Substitutions in an antibody Fv directed at urease

The target is urease, represented by this sequence: MLQLRPNCECCDRDLAPGSRDAMICTFECTFCADCADTRFQGACPNCGGELVRRPVRPASKLETYPASQERVRKPHPECAAA

The starting Fv, with its heavy and light chains each numbered sequentially, is: VH: QVQLVQSGAEVKKPGSSVKVSCKASGGSSSTGRTSWVRQAPGQGLEWMGWIFLFNGVPNYAQKFQGRVIITADESSNTAYMELNSLKSEDTAVYYCAKELYAPLKKDKKKVSINMGIWGQGTMVTVSS VL: DIVLTQTPLSLPVSLGDQASISCRSSQSLVSSYGRYRLHWYLQKPGQSPKLLIYKVSNRASGVPDRFSGSGSGTDFTLKISRVEAEDLGVYFCSQNLGGAIYTFGAGTKLELK

Predicted structure:
Amino acid sequence: MLQLRPNCECCDRDLAPGSRDAMICTFECTFCADCADTRFQGACPNCGGELVRRPVRPASKLETYPASQERVRKPHPECAAA
Amino acid sequence: QVQLVQSGAEVKKPGSSVKVSCKASGGSSSTGRTSWVRQAPGQGLEWMGWIFLFNGVPNYAQKFQGRVIITADESSNTAYMELNSLKSEDTAVYYCAKELYAPLKKDKKKVSINMGIWGQGTMVTVSS
Amino acid sequence: DIVLTQTPLSLPVSLGDQASISCRSSQSLVSSYGRYRLHWYLQKPGQSPKLLIYKVSNRASGVPDRFSGSGSGTDFTLKISRVEAEDLGVYFCSQNLGGAIYTFGAGTKLELK
């Protein structure tokens, strides 16, 4: 089942289950759209694959299949490049 | 002000391997990807793959999958490209190229820029 | 893979001419972020390629304003308003739409008549 992570791994901003701002790789590493584009140019720094828009889980399904509460953040140097 | 310096020219026999180095100096070198691009004599540019230097995560062009190995040594700010089972068709100049972080238009916020800095190239000649 | 087709492959000019180089993509280059990842490089004789234009229309540092890029969808253009001797060389377009895979056009040689 697709894991809906609560935050951007890069900047730590919240990414609610309904957000259209979340980008994921095939292993569900999660970034906001701004970080995915401006820091990584759409490539996942953890697996080397693409980052694509995360599908929104319908609200009616969230009651049975809730989002993850596990926050993940990693010290990618690309996140500090500014 | 990042500069990329590559290892020197090589002459190789068919069936052997070559390993080309690309050392980054000046500014932060652990940030962004380093790509490898080759150019056969009189030909265009051909992307081979890239690596995120910090964690050593590569991606390879399908044509080179299984023959190319791209690695990184973060402590020395150096990326490596090894090409195995060389053929005469692999005779080319091999370039490394690194992402830059630069302002987008008038915005002071820096964004990653694809292959913004290039090394000097390394000629690899494959002949019997 | 996304194929980039450049036209023309050779562009003879006189100094002072306007030059126009086309890059056509086999599929739309609009990313899921709404941005185009289409770039232009110049390789002067005997030199490494250098970044000229990134993300369609942004000039790299030190690139004169006589260079401009435009386009959308599958069709992109590099223009030089007045060709100078230092502009001669081979122009390549490239793309990285999905972020992971890069491709190049075959190149357009800008040369004197």

All structures and binding effects described here are computed predictions, and none has been measured.

The first step makes heavy F52R in the starting Fv, the initial parent sequence. The variant shows far poorer predicted binding. Heavy Phe52 rests against target Phe40, Ala43, Cys44, Pro45 and Glu78, whereas with arginine the antibody cannot be placed reliably. This largely nonpolar patch probably suits a phenyl ring better than a flexible, charged side chain.

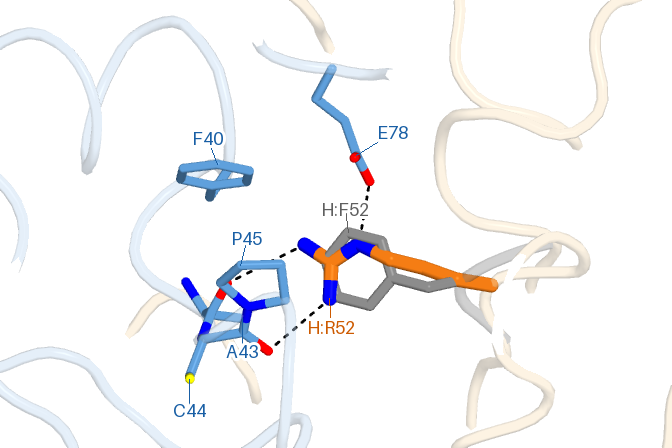
Heavy F52R with target Phe40, Ala43, Cys44, Pro45 and Glu78, the old side chain in gray, the new in orange and the target residues in blue. The close-ups each come from a single predicted structure, whose polar contacts are dashed; the discussion ignores those that don't recur across predictions.

Against the same parent sequence, heavy I113K is predicted to give a poorer binder. Isoleucine only grazes target Gln41, and lysine finds no lasting partner. Elsewhere, heavy Lys109 and light Gly99 gain contacts while heavy Tyr101 loses target Ala81, a mixed picture that does not explain the decline.

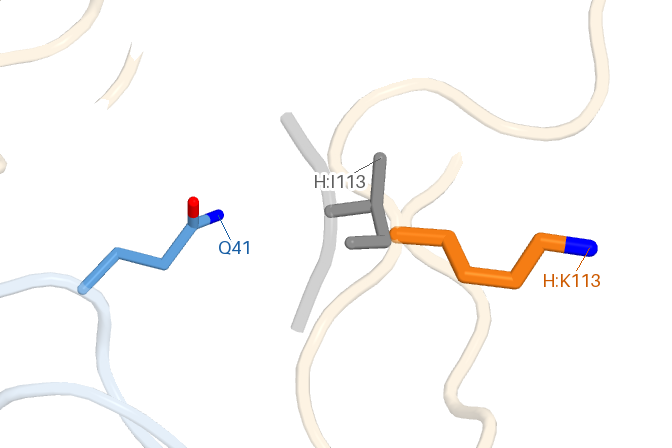
Heavy I113K with target Gln41.

After heavy T31A, the computed affinity is higher. Threonine lies against target Glu78 alone, while alanine touches both Pro77 and Glu78. The smaller, nonpolar side chain may settle more easily beside the proline ring. This variant becomes the parent sequence.

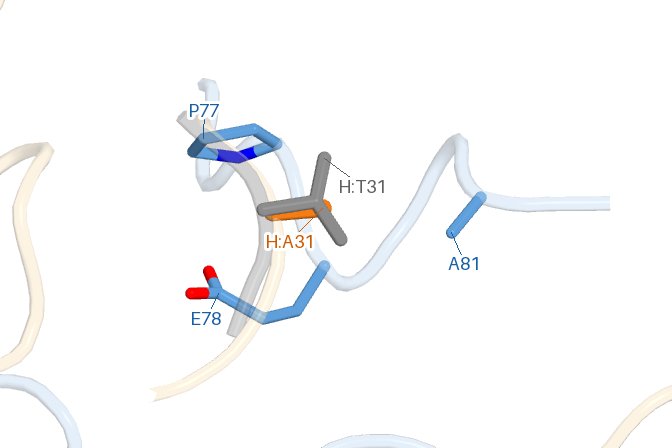
Heavy T31A with target Pro77, Glu78 and Ala81.

The light Y33I variant shows essentially unchanged predicted binding. Tyrosine spreads across target Met23, Ala33, Ala36 and Asp37, and isoleucine keeps only Met23. The ring's broader footprint apparently adds little net benefit, and the parent sequence stays as it is.

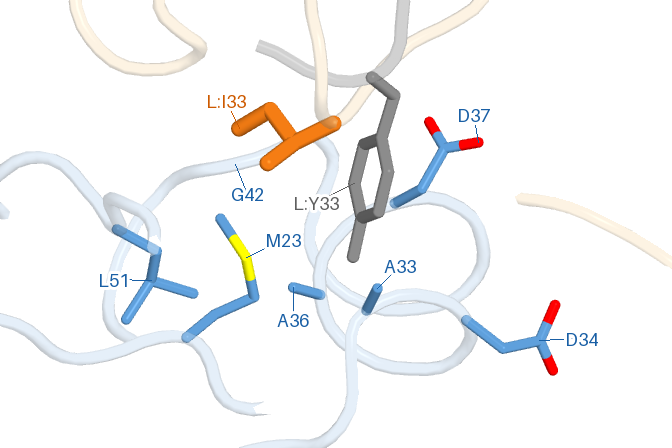
Light Y33I with target residues including Met23, Ala33, Ala36 and Asp37.

Compared with the parent sequence, light G99E is expected to make a much poorer binder. Glycine skims target Gln41, Gly42 and Ala43. Glutamate brings its negative charge near target Glu50, and heavy Ala31 loses target Glu78. Repulsion may contribute, as may the loss of glycine's compactness and flexibility.

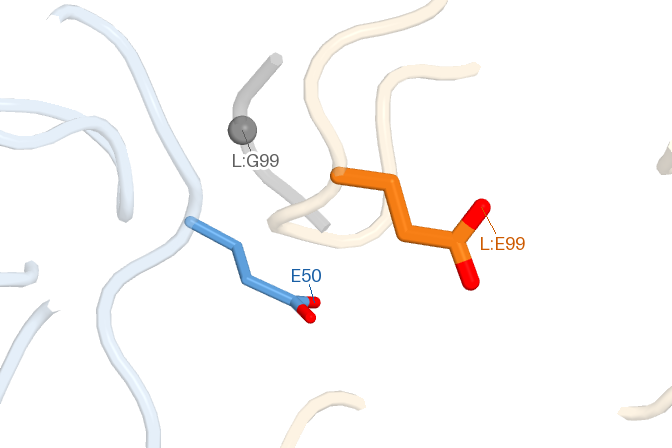
Light G99E with target Glu50, the old binder superimposed on the new pose.

After the combination of heavy A31H and F52W with light G98Y and G99R, the modelled affinity is much lower. Heavy His31 retains only target Pro77, and light Tyr98 has no stable contact. Heavy Trp52 hydrogen-bonds to the backbone of target Cys44 but gives up Ala43, and heavy Glu99 now lies near the like-charged target Glu78. Light Arg99 forms a salt bridge with target Glu50 without rescuing the set. No single substitution can be blamed.

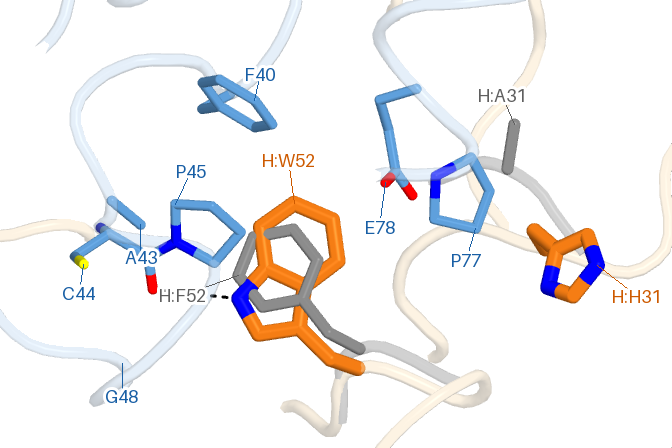
Heavy F52W and A31H with target residues including Phe40, Cys44, Pro45, Pro77 and Glu78.

The variant carrying heavy A31W, G32K, R33W and V57W shows far poorer predicted binding. In the parent sequence, the backbone of heavy Gly32 hydrogen-bonds to target Glu78, and heavy Val57 meets target Asn46 and Cys47. The variant has no dependable binding geometry, perhaps because so much added bulk cannot fit.

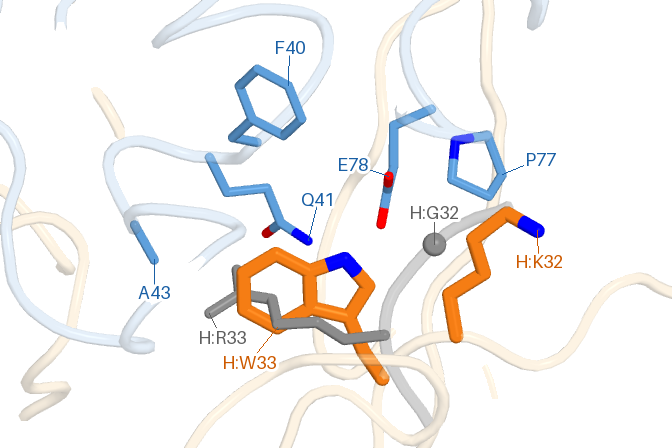
Heavy R33W and G32K with target Phe40, Gln41, Ala43, Pro77 and Glu78.

Relative to the parent sequence, heavy Y101F is predicted to leave binding about the same. Removing the hydroxyl costs a hydrogen bond to the backbone of target Arg39, but the ring still lies against Arg39, Glu78 and Ala81. The ring therefore seems to matter more than the hydroxyl. Tyrosine is retained.

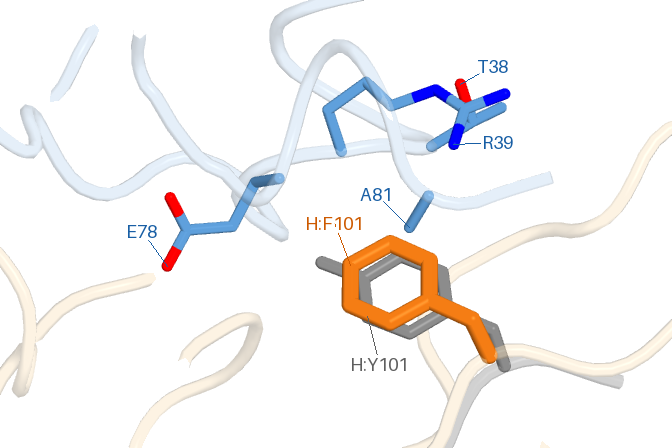
Heavy Y101F with target Thr38, Arg39, Glu78 and Ala81.

After heavy K110N, the expected affinity is little changed. Both side chains touch target Ala82, and asparagine adds a hydrogen bond to its backbone. Such a bond may merely replace one with water. The substitution is not kept.

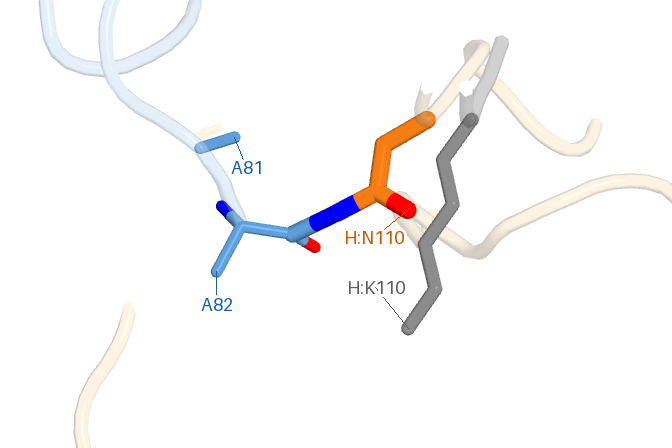
Heavy K110N with target Ala81 and Ala82.

The next step joins heavy F54L and I113A to light R35S and R37Y, and the variant shows poorer predicted binding. Both light-chain arginines form salt bridges with target Asp37, whereas their replacements offer neutral hydrogen bonds. Heavy Leu54 keeps target Pro77 but loses Pro75 and His76. Heavy Ala113 remains marginal, and the hydrogen bonds around target Gln41 rearrange. Lost charge pairing is a plausible cause, though this step does not isolate it.

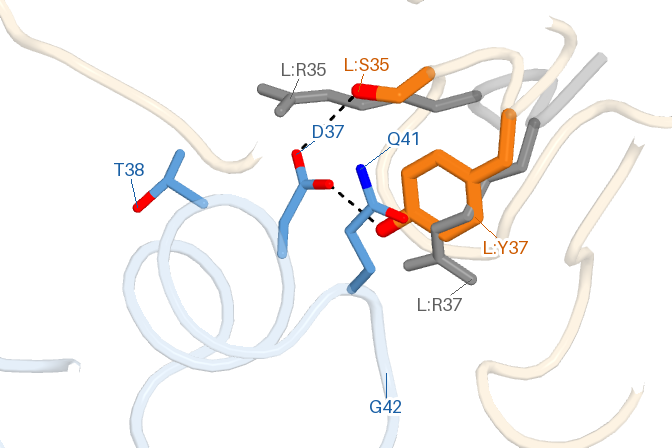
Light R37Y and R35S with target Asp37, Thr38, Gln41 and Gly42.

Against the parent sequence, heavy G32R, V57E, E99N and Y101G together are predicted to give a far poorer binder. They remove the ring of heavy Tyr101, shorten heavy Glu99, which hydrogen-bonds to target Gln41, and put charges at two previously neutral contact positions. No trustworthy complex emerges, so the individual effects remain unknown.

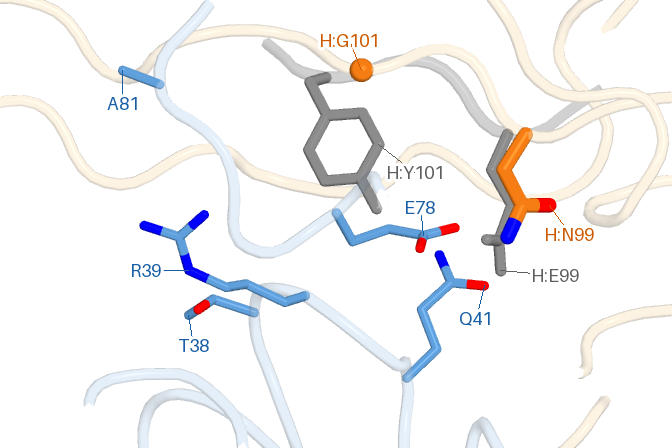
Heavy Y101G and E99N with target Thr38, Arg39, Gln41, Glu78 and Ala81.

After light A100T, the computed affinity rises. Alanine scarcely reaches target Ala43 and Gly48, while threonine sits against Ala43, Gly49 and Glu50. A modestly larger, branched side chain probably fills spare room along this glycine-rich loop. The substitution joins heavy T31A in the parent sequence.

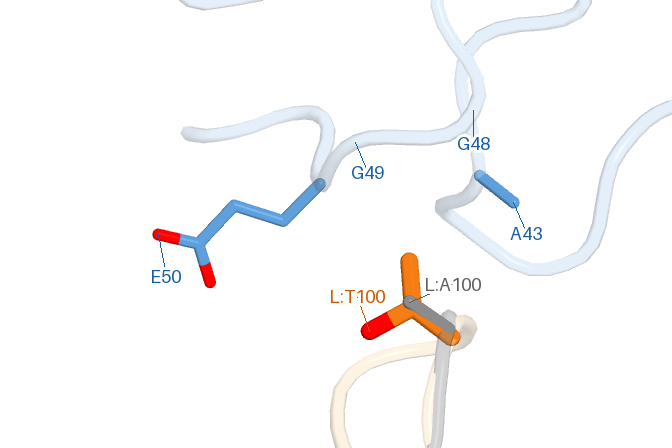
Light A100T with target Ala43, Gly48, Gly49 and Glu50.

The variant combining heavy G32F and F52Y with light R37Y and G98A shows much poorer modelled binding. Heavy Phe32 touches target Glu78 without glycine's backbone hydrogen bond, and heavy Tyr52 keeps only target Pro45 from the phenylalanine's patch. Light Tyr37 cannot form a salt bridge with target Asp37, although light Lys55 gains one, and light Ala98 stays peripheral. The reduced packing fits a preference for phenylalanine at heavy position 52, but the other substitutions may share responsibility.

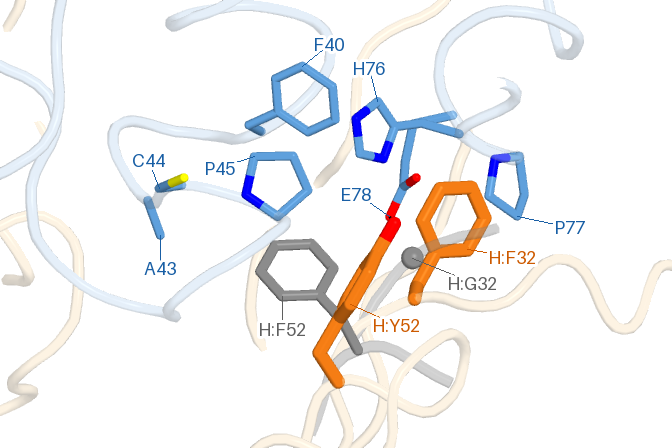
Heavy F52Y and G32F with target residues including Phe40, Ala43, Cys44, Pro45 and Glu78.

Set against the parent sequence, heavy F54Y is expected to bind about equally well. Tyrosine preserves contact with target Pro75 and Pro77 while losing His76, which suggests that either aromatic ring serves beside these prolines. Phenylalanine stays.

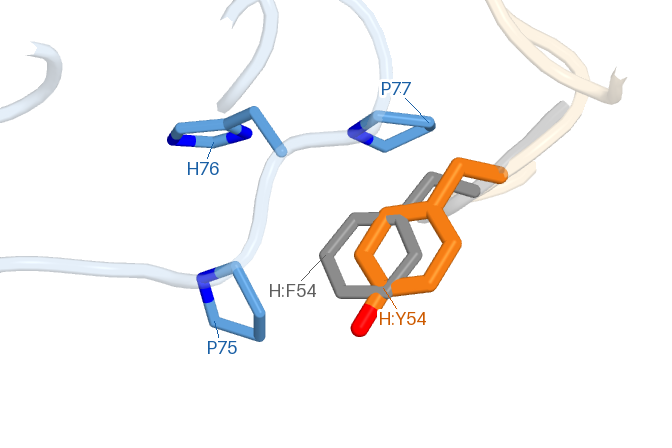
Heavy F54Y with target Pro75, His76 and Pro77.

After heavy T34V together with light S32V, Y33I and G98R, the predicted affinity is higher. Light Val32 lies against target Arg53, whereas serine only brushed Met23, and light Ile33 again keeps just target Met23. Heavy Val34 and light Arg98, like their predecessors, make little or no contact. Elsewhere, light Lys55 gains a salt bridge with target Asp37, heavy Arg33 gains a hydrogen bond to the backbone of target Phe40, and heavy Phe54 loses target Pro75 and His76. Since light Y33I alone was roughly neutral, the benefit probably involves the other substitutions, though none can be singled out. All four enter the parent sequence.

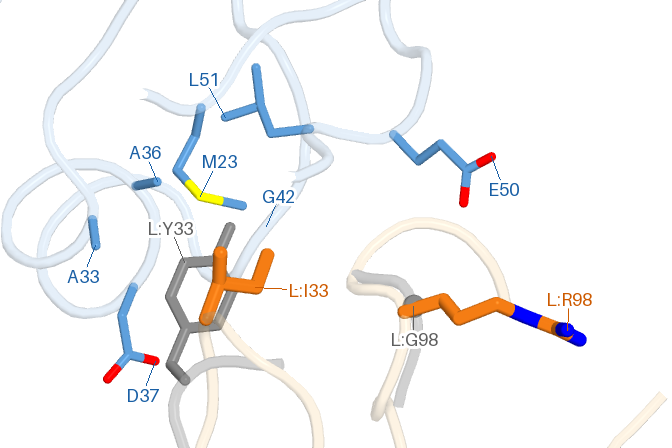
Light Y33I and G98R with target residues including Met23, Asp37, Gly42 and Glu50.

The heavy R33P variant shows far poorer predicted binding. Proline loses arginine's hydrogen bond to the backbone of target Phe40 and makes no persistent contact. Despite some new contacts elsewhere, heavy Ala31, Phe52 and Tyr101 each lose an interaction, and heavy Lys109 approaches the like-charged target Arg39. Proline's constrained backbone may distort the loop and disturb its neighbours, and the substitution is discarded.

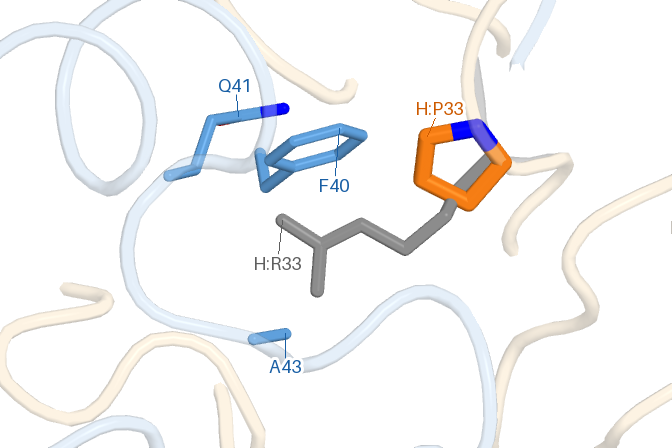
Heavy R33P with target Phe40, Gln41 and Ala43.

The best design overall carries heavy T31A and T34V with light S32V, Y33I, G98R and A100T, and is predicted to bind far better than the starting Fv, through a confidently modelled interface. Its sequence is: VH: QVQLVQSGAEVKKPGSSVKVSCKASGGSSSAGRVSWVRQAPGQGLEWMGWIFLFNGVPNYAQKFQGRVIITADESSNTAYMELNSLKSEDTAVYYCAKELYAPLKKDKKKVSINMGIWGQGTMVTVSS VL: DIVLTQTPLSLPVSLGDQASISCRSSQSLVSVIGRYRLHWYLQKPGQSPKLLIYKVSNRASGVPDRFSGSGSGTDFTLKISRVEAEDLGVYFCSQNLRGTIYTFGAGTKLELK

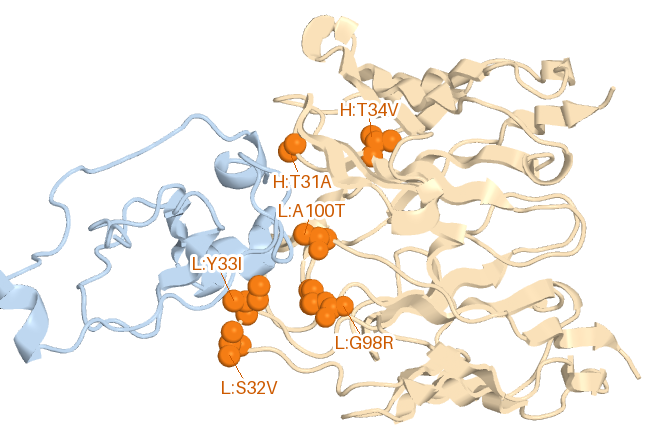
The whole final complex, with the target in pale blue, the binder in pale orange and the side chains that differ from the start as orange spheres.

The predictions favor a binder that combines aromatic packing with polar contacts along the target stretch from Asp34 to Glu50. Heavy Phe52 covers the patch around target Phe40 and Pro45, flanked by heavy Trp50 and Val57, while heavy positions 54 and 101 accept either phenylalanine or tyrosine. Positive side chains meet the acidic helix, with light Arg35, Arg37 and Lys55 at target Asp37 and heavy Lys109 at target Asp34. Heavy Glu99, heavy Ser112 and light Asn96 hydrogen-bond to target Gln41, and heavy Arg33, Asn55 and Asn59 to the target backbone.

Around this core, the predictions favor modest adjustments of fit: alanine at heavy position 31, threonine at light position 100 and, as a group, heavy Val34 with light Val32, Ile33 and Arg98. They disfavor replacing heavy Phe52, and they count against proline at heavy position 33, lysine at heavy position 113 and an acidic side chain at light position 99. They also disfavor the combinations that enlarge heavy Gly32 or light Gly99, or that remove arginines facing target Asp37.